# Substitutions in a nanobody against a Bacillota fibronectin type III domain-containing protein

The surface in question combines β-strands and nearby loops, offering backbone groups for hydrogen bonding and a mix of polar and nonpolar side chains. It belongs to a fibronectin type III domain-containing protein from Bacillota, and the binder is a 124-residue nanobody. All structures and outcomes here are computed predictions, not laboratory measurements.

The target, possibly one domain of a longer protein: MTTGTLVVTFLNSHFDQKGYVGKYHFILYRVCDPANIIHTFRGQLASGERKSYTVSGLEPGNYYLVGLQLPDPKPGNIRTHPIMIYAGIETVYDVCYLKNSAADID

The starting nanobody: QVQLQESGGGLVQTGGSLRLSCKASGRTSNIDLMAWSRQAPGKQREFVASIDLDDGDTYYSGSVKGRFTVSRDNAKETVYLQMNDLKPEDSAVYYCAAEERRETSGTTLIHLYWGRGTQVTVSS

A model of the two together, with the target as the first chain:
């Protein structure tokens, strides 16, 4: 089976908020198979900091990258990012901001 | 760099049991998770079960929970899927998968390996 690759980069884009630490919690799963979380991306980034993940060996098809906010998520802060993975192709996806609770960002 | 070989598939009657094995070989020191998936004809491949090789935690799809058990061989690179109370809807090609995780400067490398599959057929 020829597989594809996803390169996802998270960037804390709150450049104007010194001392701000943006937490992220994202899940990747194939469309129509949400119980099968392929990978969970978690971490925290200082303002202007970035973190990249290269996920290779992915079965070609449609995926969702879904942003979750913790510890107190609010409805409407979850973001769903559709991603298509093609055999033998590297797909690059950037998440250019991170939210704390909904009270901090909108 | 990592090869996965499934074995133990076959034909069994409804209500029967089978035990699948998946042996990982090659550069396996960075494998942190192994999993089973299955694909029936005309259907999308679906998750069955996984085991975290660091802490031993296991996860199951709802359709197999209580009937299937994933386990590993300590200090070896083999995981098992014990399938009990088999039903015709369990008929599929069963694939082993493994996740390699490696940290580098500025990125985390995650690579998913897939086996070639073993056929399970459950007759009425």
């Amino acid at each position: 089976m020829t597989t594809g690759t996803l390169v996802v980069t998270f960037l804390n884009s709150h450049f104007d908020q010194k001392g701000y630490v943006g937490k992220y919690h994202f899940i990747l799963y194939r469309v129509c198979d949400p119980a099968n979380i392929i990978h969970t991306f978690r971490g925290q980034l200082a303002s202007g900091e970035r973190k990249s993940y290269t996920v290779s060996g992915l079965e070609p098809g449609n995926y969702y990258l879904v942003g979750l906010q913790l510890p107190d998520p609010k409805p409407g802060n979850i973001r769903t990012h559709p991603i298509m993975i093609y055999a033998g192709i590297e797909t690059v996806y950037d998440v250019c901001y991170l939210k704390n609770s909904a009270a901090d960002i909108d | 760099q990592v090869q996965l070989q499934e074995s133990g598939g076959g034909l069994v009657q409804t209500g029967g049991s089978l035990r699948l094995s998946c042996k990982a070989s090659g550069r396996t020191s960075n494998i942190d998770l192994m999993a089973w998936s299955r694909q029936a004809p005309g259907k999308q491949r679906e998750f069955v079960a996984s085991i975290d090789l660091d802490d031993g935690d296991t996860y199951y799809s709802g359709s197999v929970k209580g009937r299937f058990t994933v386990s590993r061989d300590n200090a070896k690179e083999t995981v098992y899927l014990q399938m009990n109370d088999l039903k015709p809807e369990d008929s599929a090609v069963y694939y082993c998968a493994a996740e390699e995780r490696r940290e580098t400067s500025g990125t985390t490398l995650i690579h998913l390996y897939w086996g070639r599959g073993t056929q399970v057929t459950v007759s009425s």

Numbering is sequential along each chain and follows no antibody scheme. Each variant is made from, and compared with, the best design so far, called the incumbent.

## Thr108Tyr/His111Phe

What do two aromatic substitutions do in CDR3, the nanobody's third binding loop? The starting design has no reliably placed binding mode, so Thr108 and His111 have no known partners.

The variant comes out behind in the prediction. Its placement is also uncertain, leaving no contacts to explain the result.

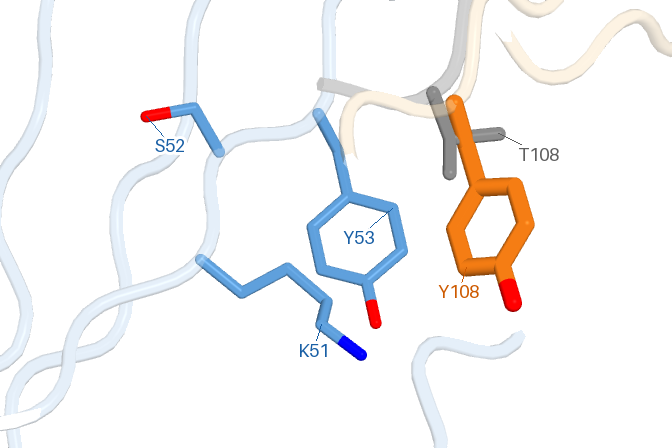
Thr108Tyr near target Lys51, Ser52 and Tyr53, with the old side chain gray, the new one orange and target residues blue. These views use one predicted model apiece and draw its polar contacts as dashes; the text goes by what most predictions agree on, which may be fewer bonds.

## Ile110Arg/Leu112Gln

Can CDR3 trade two hydrophobic residues, neither with established contacts, for a charged one and a polar one?

The prediction puts this pair behind the start. No dependable pose emerges, so any cost of losing nonpolar surface remains conjecture.

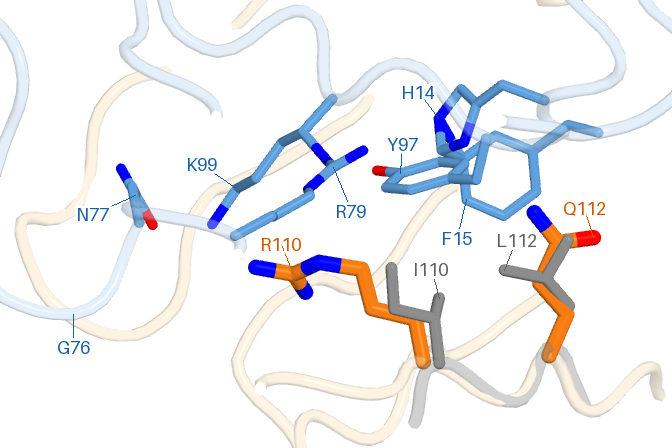
Ile110Arg/Leu112Gln, with the old binder laid onto the new pose, near target His14, Phe15, Arg79 and Tyr97.

## Leu112His

What if only Leu112, still without a known partner, changes to a polar ring?

This variant comes out behind as well. Histidine gains no trustworthy contacts, and the starting design remains the incumbent.

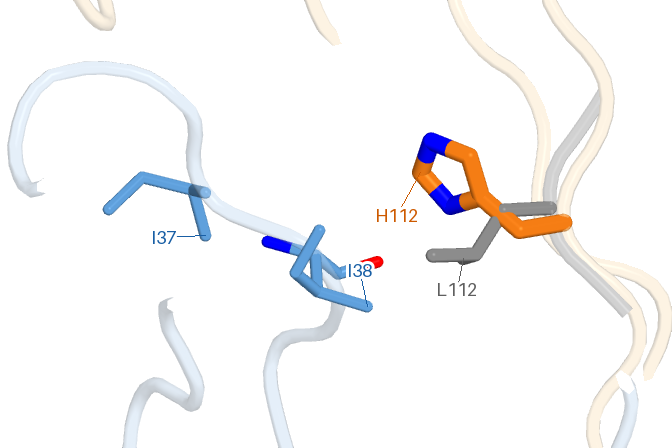
Leu112His, with the old binder laid onto the new pose, beside target Ile37 and Ile38.

## Glu103Asp/Leu112Ile

Does it matter if one CDR3 acid is shortened and a leucine becomes its isomer? Neither original residue has a defined contact.

The variant comes out ahead in the prediction, and both substitutions are carried forward. A credible pose appears, with Ile112 making a backbone-to-backbone hydrogen bond to target Ser56 and resting against target Gly57. Asp103 has no consistent partner. Isoleucine branches at its β-carbon and favors extended backbone, which may help CDR3 pair with the target strand, though neither substitution is tested alone.

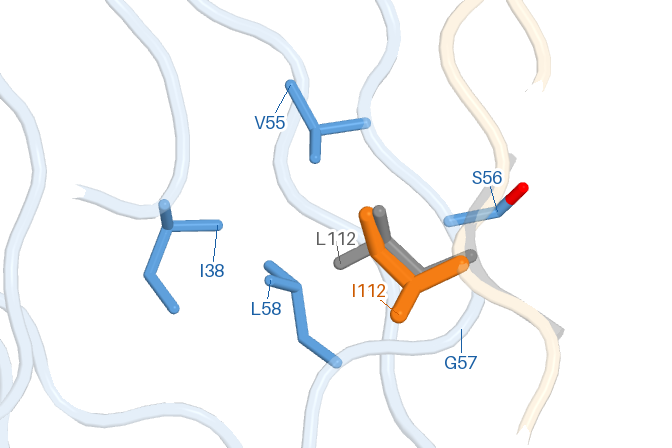
Leu112Ile beside target Ile38, Val55, Ser56, Gly57 and Leu58.

## Glu99Ala/Thr108Val

Can two polar groups in CDR3 be spared? Glu99 hydrogen-bonds to target His39. Thr108 hydrogen-bonds to target Lys51, pairs its backbone with Ser52 and Thr54, and lies against Tyr53.

In the prediction, the variant falls behind the incumbent, and its pose becomes uncertain. Valine keeps threonine's shape without the hydroxyl, and alanine lacks the carboxylate, so lost hydrogen bonding at either site could be responsible.

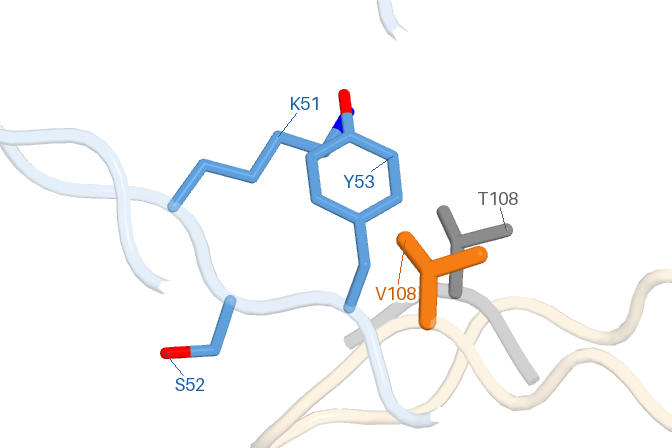
Thr108Val near target Lys51, Ser52 and Tyr53.

## Ile110Val

How much does one carbon matter? Ile110 in CDR3 nestles against target His39, Tyr53 and Val55, while its backbone hydrogen-bonds with Thr54 and Ser56.

This lone substitution comes out far behind in the prediction, with no reliable pose. Valine is also β-branched and offers the same backbone groups, so the likely deficit is reach: isoleucine's extra carbon may complete the packing.

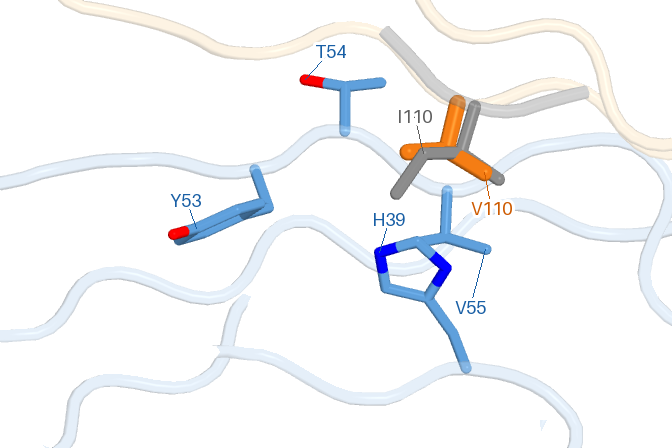
Ile110Val among target His39, Tyr53, Thr54 and Val55.

## Glu99Lys/Ile112Arg

How do two positive charges fare in CDR3? They replace Glu99, which bonds to target His39, and Ile112, which meets target Ser56 and Gly57.

The prediction leaves the variant far behind, and the nanobody is no longer placed with confidence. Arginine may suit the close approach to the strand poorly, but its effect cannot be separated from the charge reversal at 99.

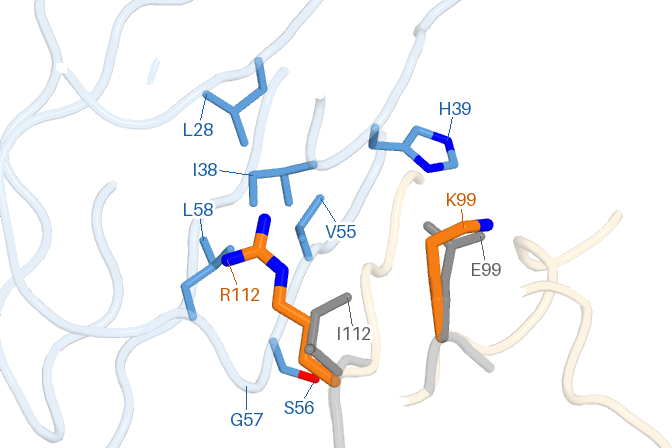
Ile112Arg/Glu99Lys, laid onto the earlier design's pose, near target Ile38, His39, Ser56 and Gly57.

## Ile110Leu/Ile112Phe

Will other hydrophobic residues serve? Ile110 sits against target His39, Tyr53 and Val55, Ile112 against Gly57, and both bond to the target strand.

The pair comes out far behind in the prediction and yields no dependable contacts. Both replacements are nonpolar but lack β-branching, suggesting that shape or strand preference matters at one or both sites.

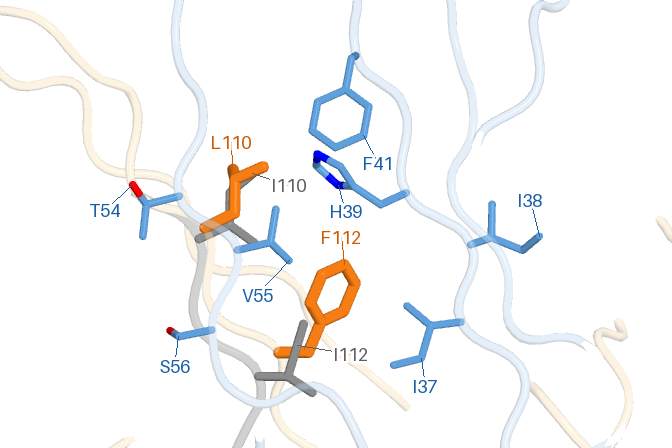
Ile110Leu/Ile112Phe near target Ile38, His39, Phe41, Val55 and Ser56.

## Glu99Asp/Ile112Phe

What happens when phenylalanine at 112 accompanies a shorter acid at 99? The outgoing Glu99 bonds to target His39, and Ile112 contacts target Ser56 and Gly57.

This variant also lands far behind in the prediction, its pose unresolved. Phe112 is common to two large setbacks and may be too bulky, although aspartate could also fall short of target His39.

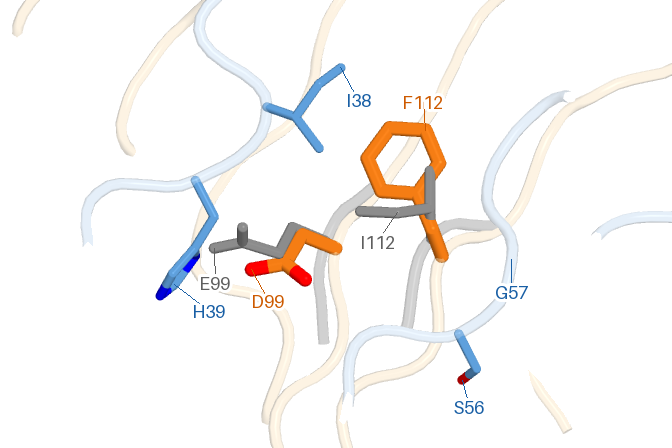
Ile112Phe/Glu99Asp, laid onto the earlier design's pose, near target Ile38, His39, Ser56 and Gly57.

## Glu99Gly/Arg101Tyr

Can the CDR3 residues near target His39 be reworked together? Glu99 hydrogen-bonds to it, whereas Arg101 only grazes it.

The modelled result is far behind the incumbent, without a convincing pose. Glycine removes a bonding side chain and may loosen the loop, while tyrosine adds a rigid ring. Either could contribute.

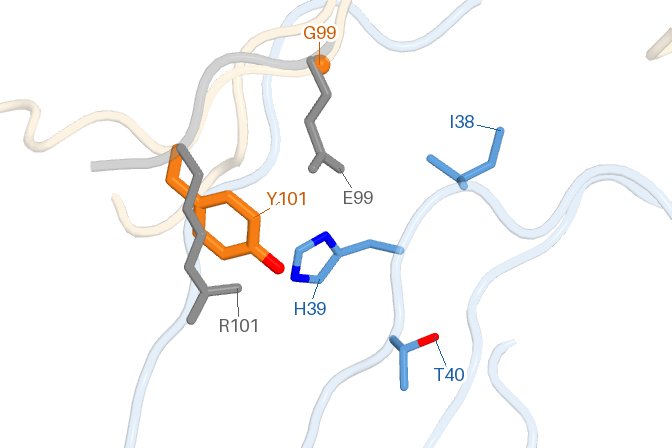
Arg101Tyr/Glu99Gly, laid onto the earlier design's pose, near target Ile38, His39 and Thr40.

## Leu109Ala/Ile110Arg

What follows from trimming one CDR3 side chain and charging the next? Leu109 leans on target Thr54, and Ile110 on target His39, Tyr53 and Val55.

The variant comes out far behind in the prediction. No firm placement survives, plausibly because nonpolar packing is lost on both faces of the paired strands.

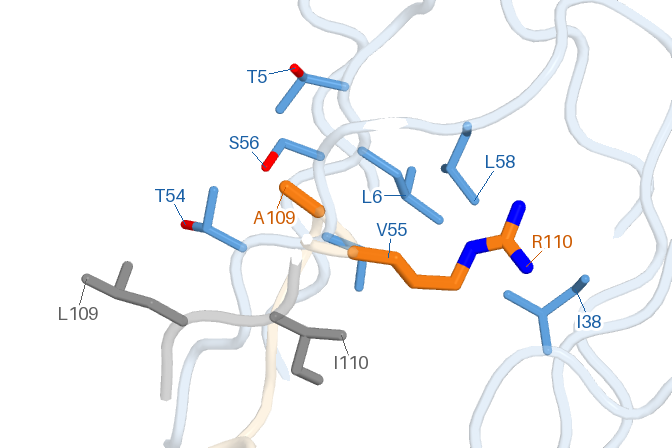
Ile110Arg/Leu109Ala, laid onto the earlier design's pose, near target Ile38, Thr54, Val55 and Ser56.

## Ile110Arg

And if Leu109 stays, so that only Ile110, the residue against target His39, Tyr53 and Val55, changes?

Arginine alone puts the design far behind in the prediction, again with an uncertain pose. A long, charged side chain probably fits this largely nonpolar patch poorly. It could account for the previous result by itself, so the importance of Leu109 remains open.

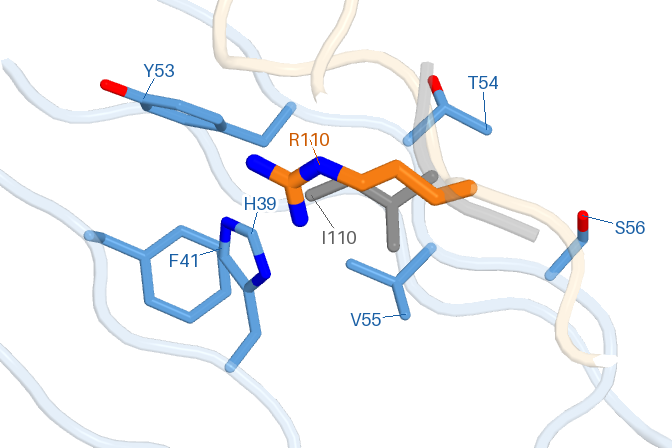
Ile110Arg, laid onto the earlier design's pose, near target His39, Phe41, Tyr53 and Val55.

## Thr108Ile/Ile110Met

Can the segment become more hydrophobic at 108 and more flexible at 110? Thr108 bonds to target Lys51, and both original residues touch Tyr53 and pair with the target backbone.

The prediction places the variant far behind and gives it no secure pose. Isoleucine drops the hydroxyl at 108 and methionine the branching at 110, so there are two plausible causes.

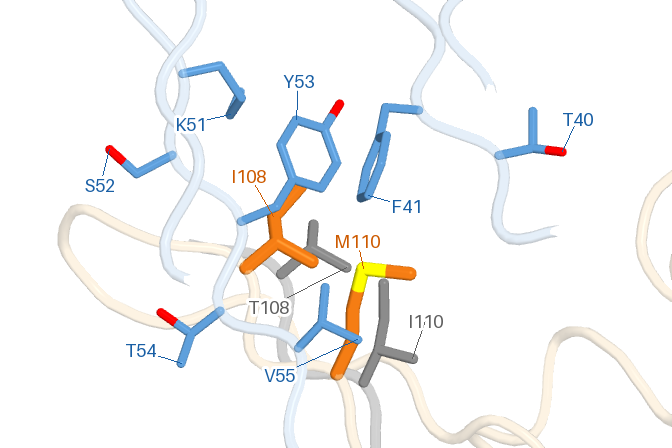
Ile110Met/Thr108Ile near target Phe41, Lys51, Tyr53 and Val55.

## Ile112Asn

Does the side chain at 112 matter when its hydrogen bond to target Ser56 comes from the backbone? Ile112 also presses against target Gly57.

Asparagine comes out far behind in the prediction, and the pose is lost. It is polar and a weak strand former. Together with the other replacements here, this suggests a preference for a compact, nonpolar, β-branched residue.

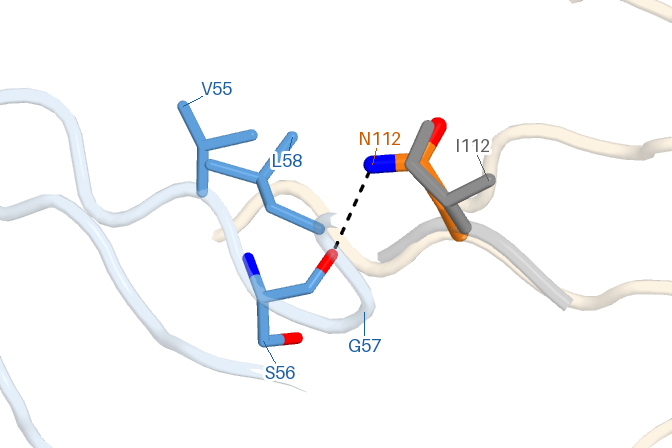
Ile112Asn beside target Val55, Ser56, Gly57 and Leu58.

## Asp32Glu/Thr104Ser

Can residues without lasting target contacts make a difference? Asp32 lies in CDR1 and Thr104 in CDR3, and both changes are conservative.

The variant comes out ahead in the prediction and becomes the incumbent, with both substitutions kept. Neither new residue holds a contact, but nanobody Gly106 gains a backbone-to-backbone hydrogen bond with target Ser52. Serine may let the loop extend its strand pairing, although that is an inference and Glu32 could contribute.

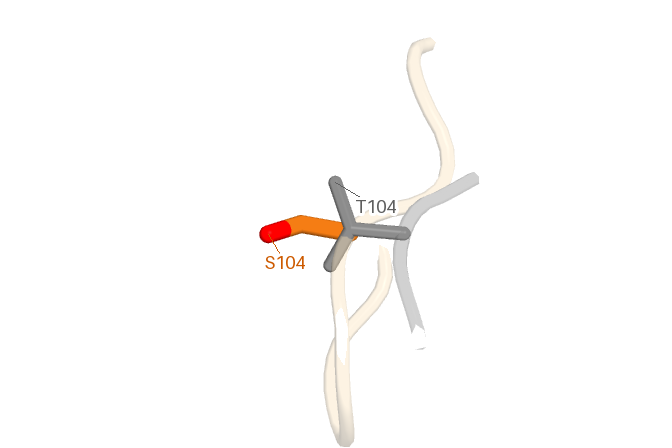
Thr104Ser, with no target residue close enough to be drawn.

## Glu99Arg

What does reversing the charge at 99 do by itself? Glu99 in CDR3 hydrogen-bonds to target His39.

The prediction puts this variant ahead, and the substitution is kept. Arg99 hydrogen-bonds to the backbone of target Ile38 instead, probably because its long side chain can bring a donor to the carbonyl. An acid is therefore unnecessary here. The earlier lysine variant also carried Ile112Arg, so it does not isolate the effect of positive charge.

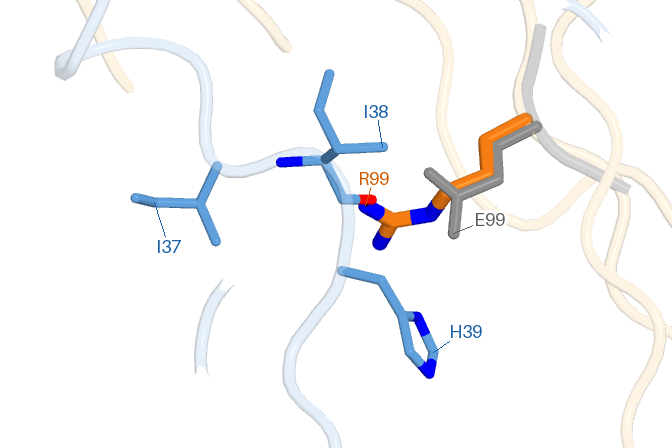
Glu99Arg near target Ile37, Ile38 and His39.

## The resulting design

The best design overall carries Asp32Glu/Glu99Arg/Glu103Asp/Thr104Ser/Leu112Ile. It comes out far ahead of the start, with a confidently predicted interface.

Its sequence: QVQLQESGGGLVQTGGSLRLSCKASGRTSNIELMAWSRQAPGKQREFVASIDLDDGDTYYSGSVKGRFTVSRDNAKETVYLQMNDLKPEDSAVYYCAARERRDSSGTTLIHIYWGRGTQVTVSS

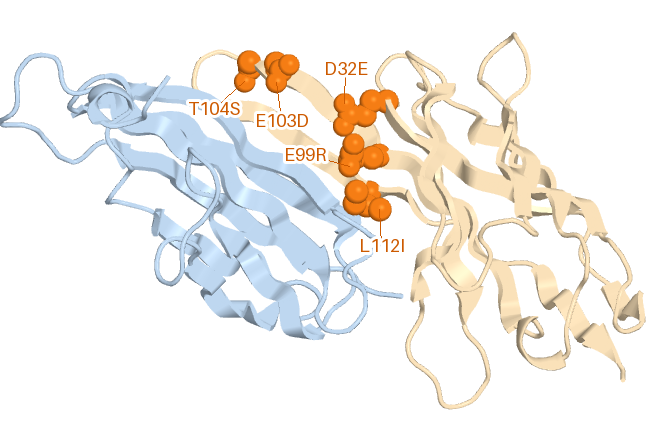
The whole final complex, with the target pale blue, the binder pale orange and side chains that differ from the start as orange spheres.

## What this target wants from a binder

The predictions favor a CDR3 that runs alongside the target strand from Ser52 to Ser56, paired through the backbones of nanobody residues 106, 108, 110 and 112. The clearest side-chain preferences are for isoleucine at 110, against target His39 and Val55, and at 112, against target Gly57. Threonine at 108 combines β-branching with a hydrogen bond to target Lys51, though it is never changed alone. Between these, Leu109 covers target Thr54 and His111 bonds to target Ser56. At 99, arginine reaching the backbone of target Ile38 is favored over glutamate.

Other modelled contacts go untested. In the framework, Arg45 forms a salt bridge with target Glu59, Phe47 meets target Asp33, Ala35 and Asn36, and Trp114 lies against target Met1 and Glu59 while bonding to the Gly57 backbone. Tyr59 in CDR2 touches target Ala35.

The predictions argue against shortening or charging position 110 and against polar residues at 112. Less conclusively, they disfavor other hydrophobic shapes at either site and loss of the hydroxyl at 108. They favor keeping this segment intact, with room for conservative changes in the loop leading into it.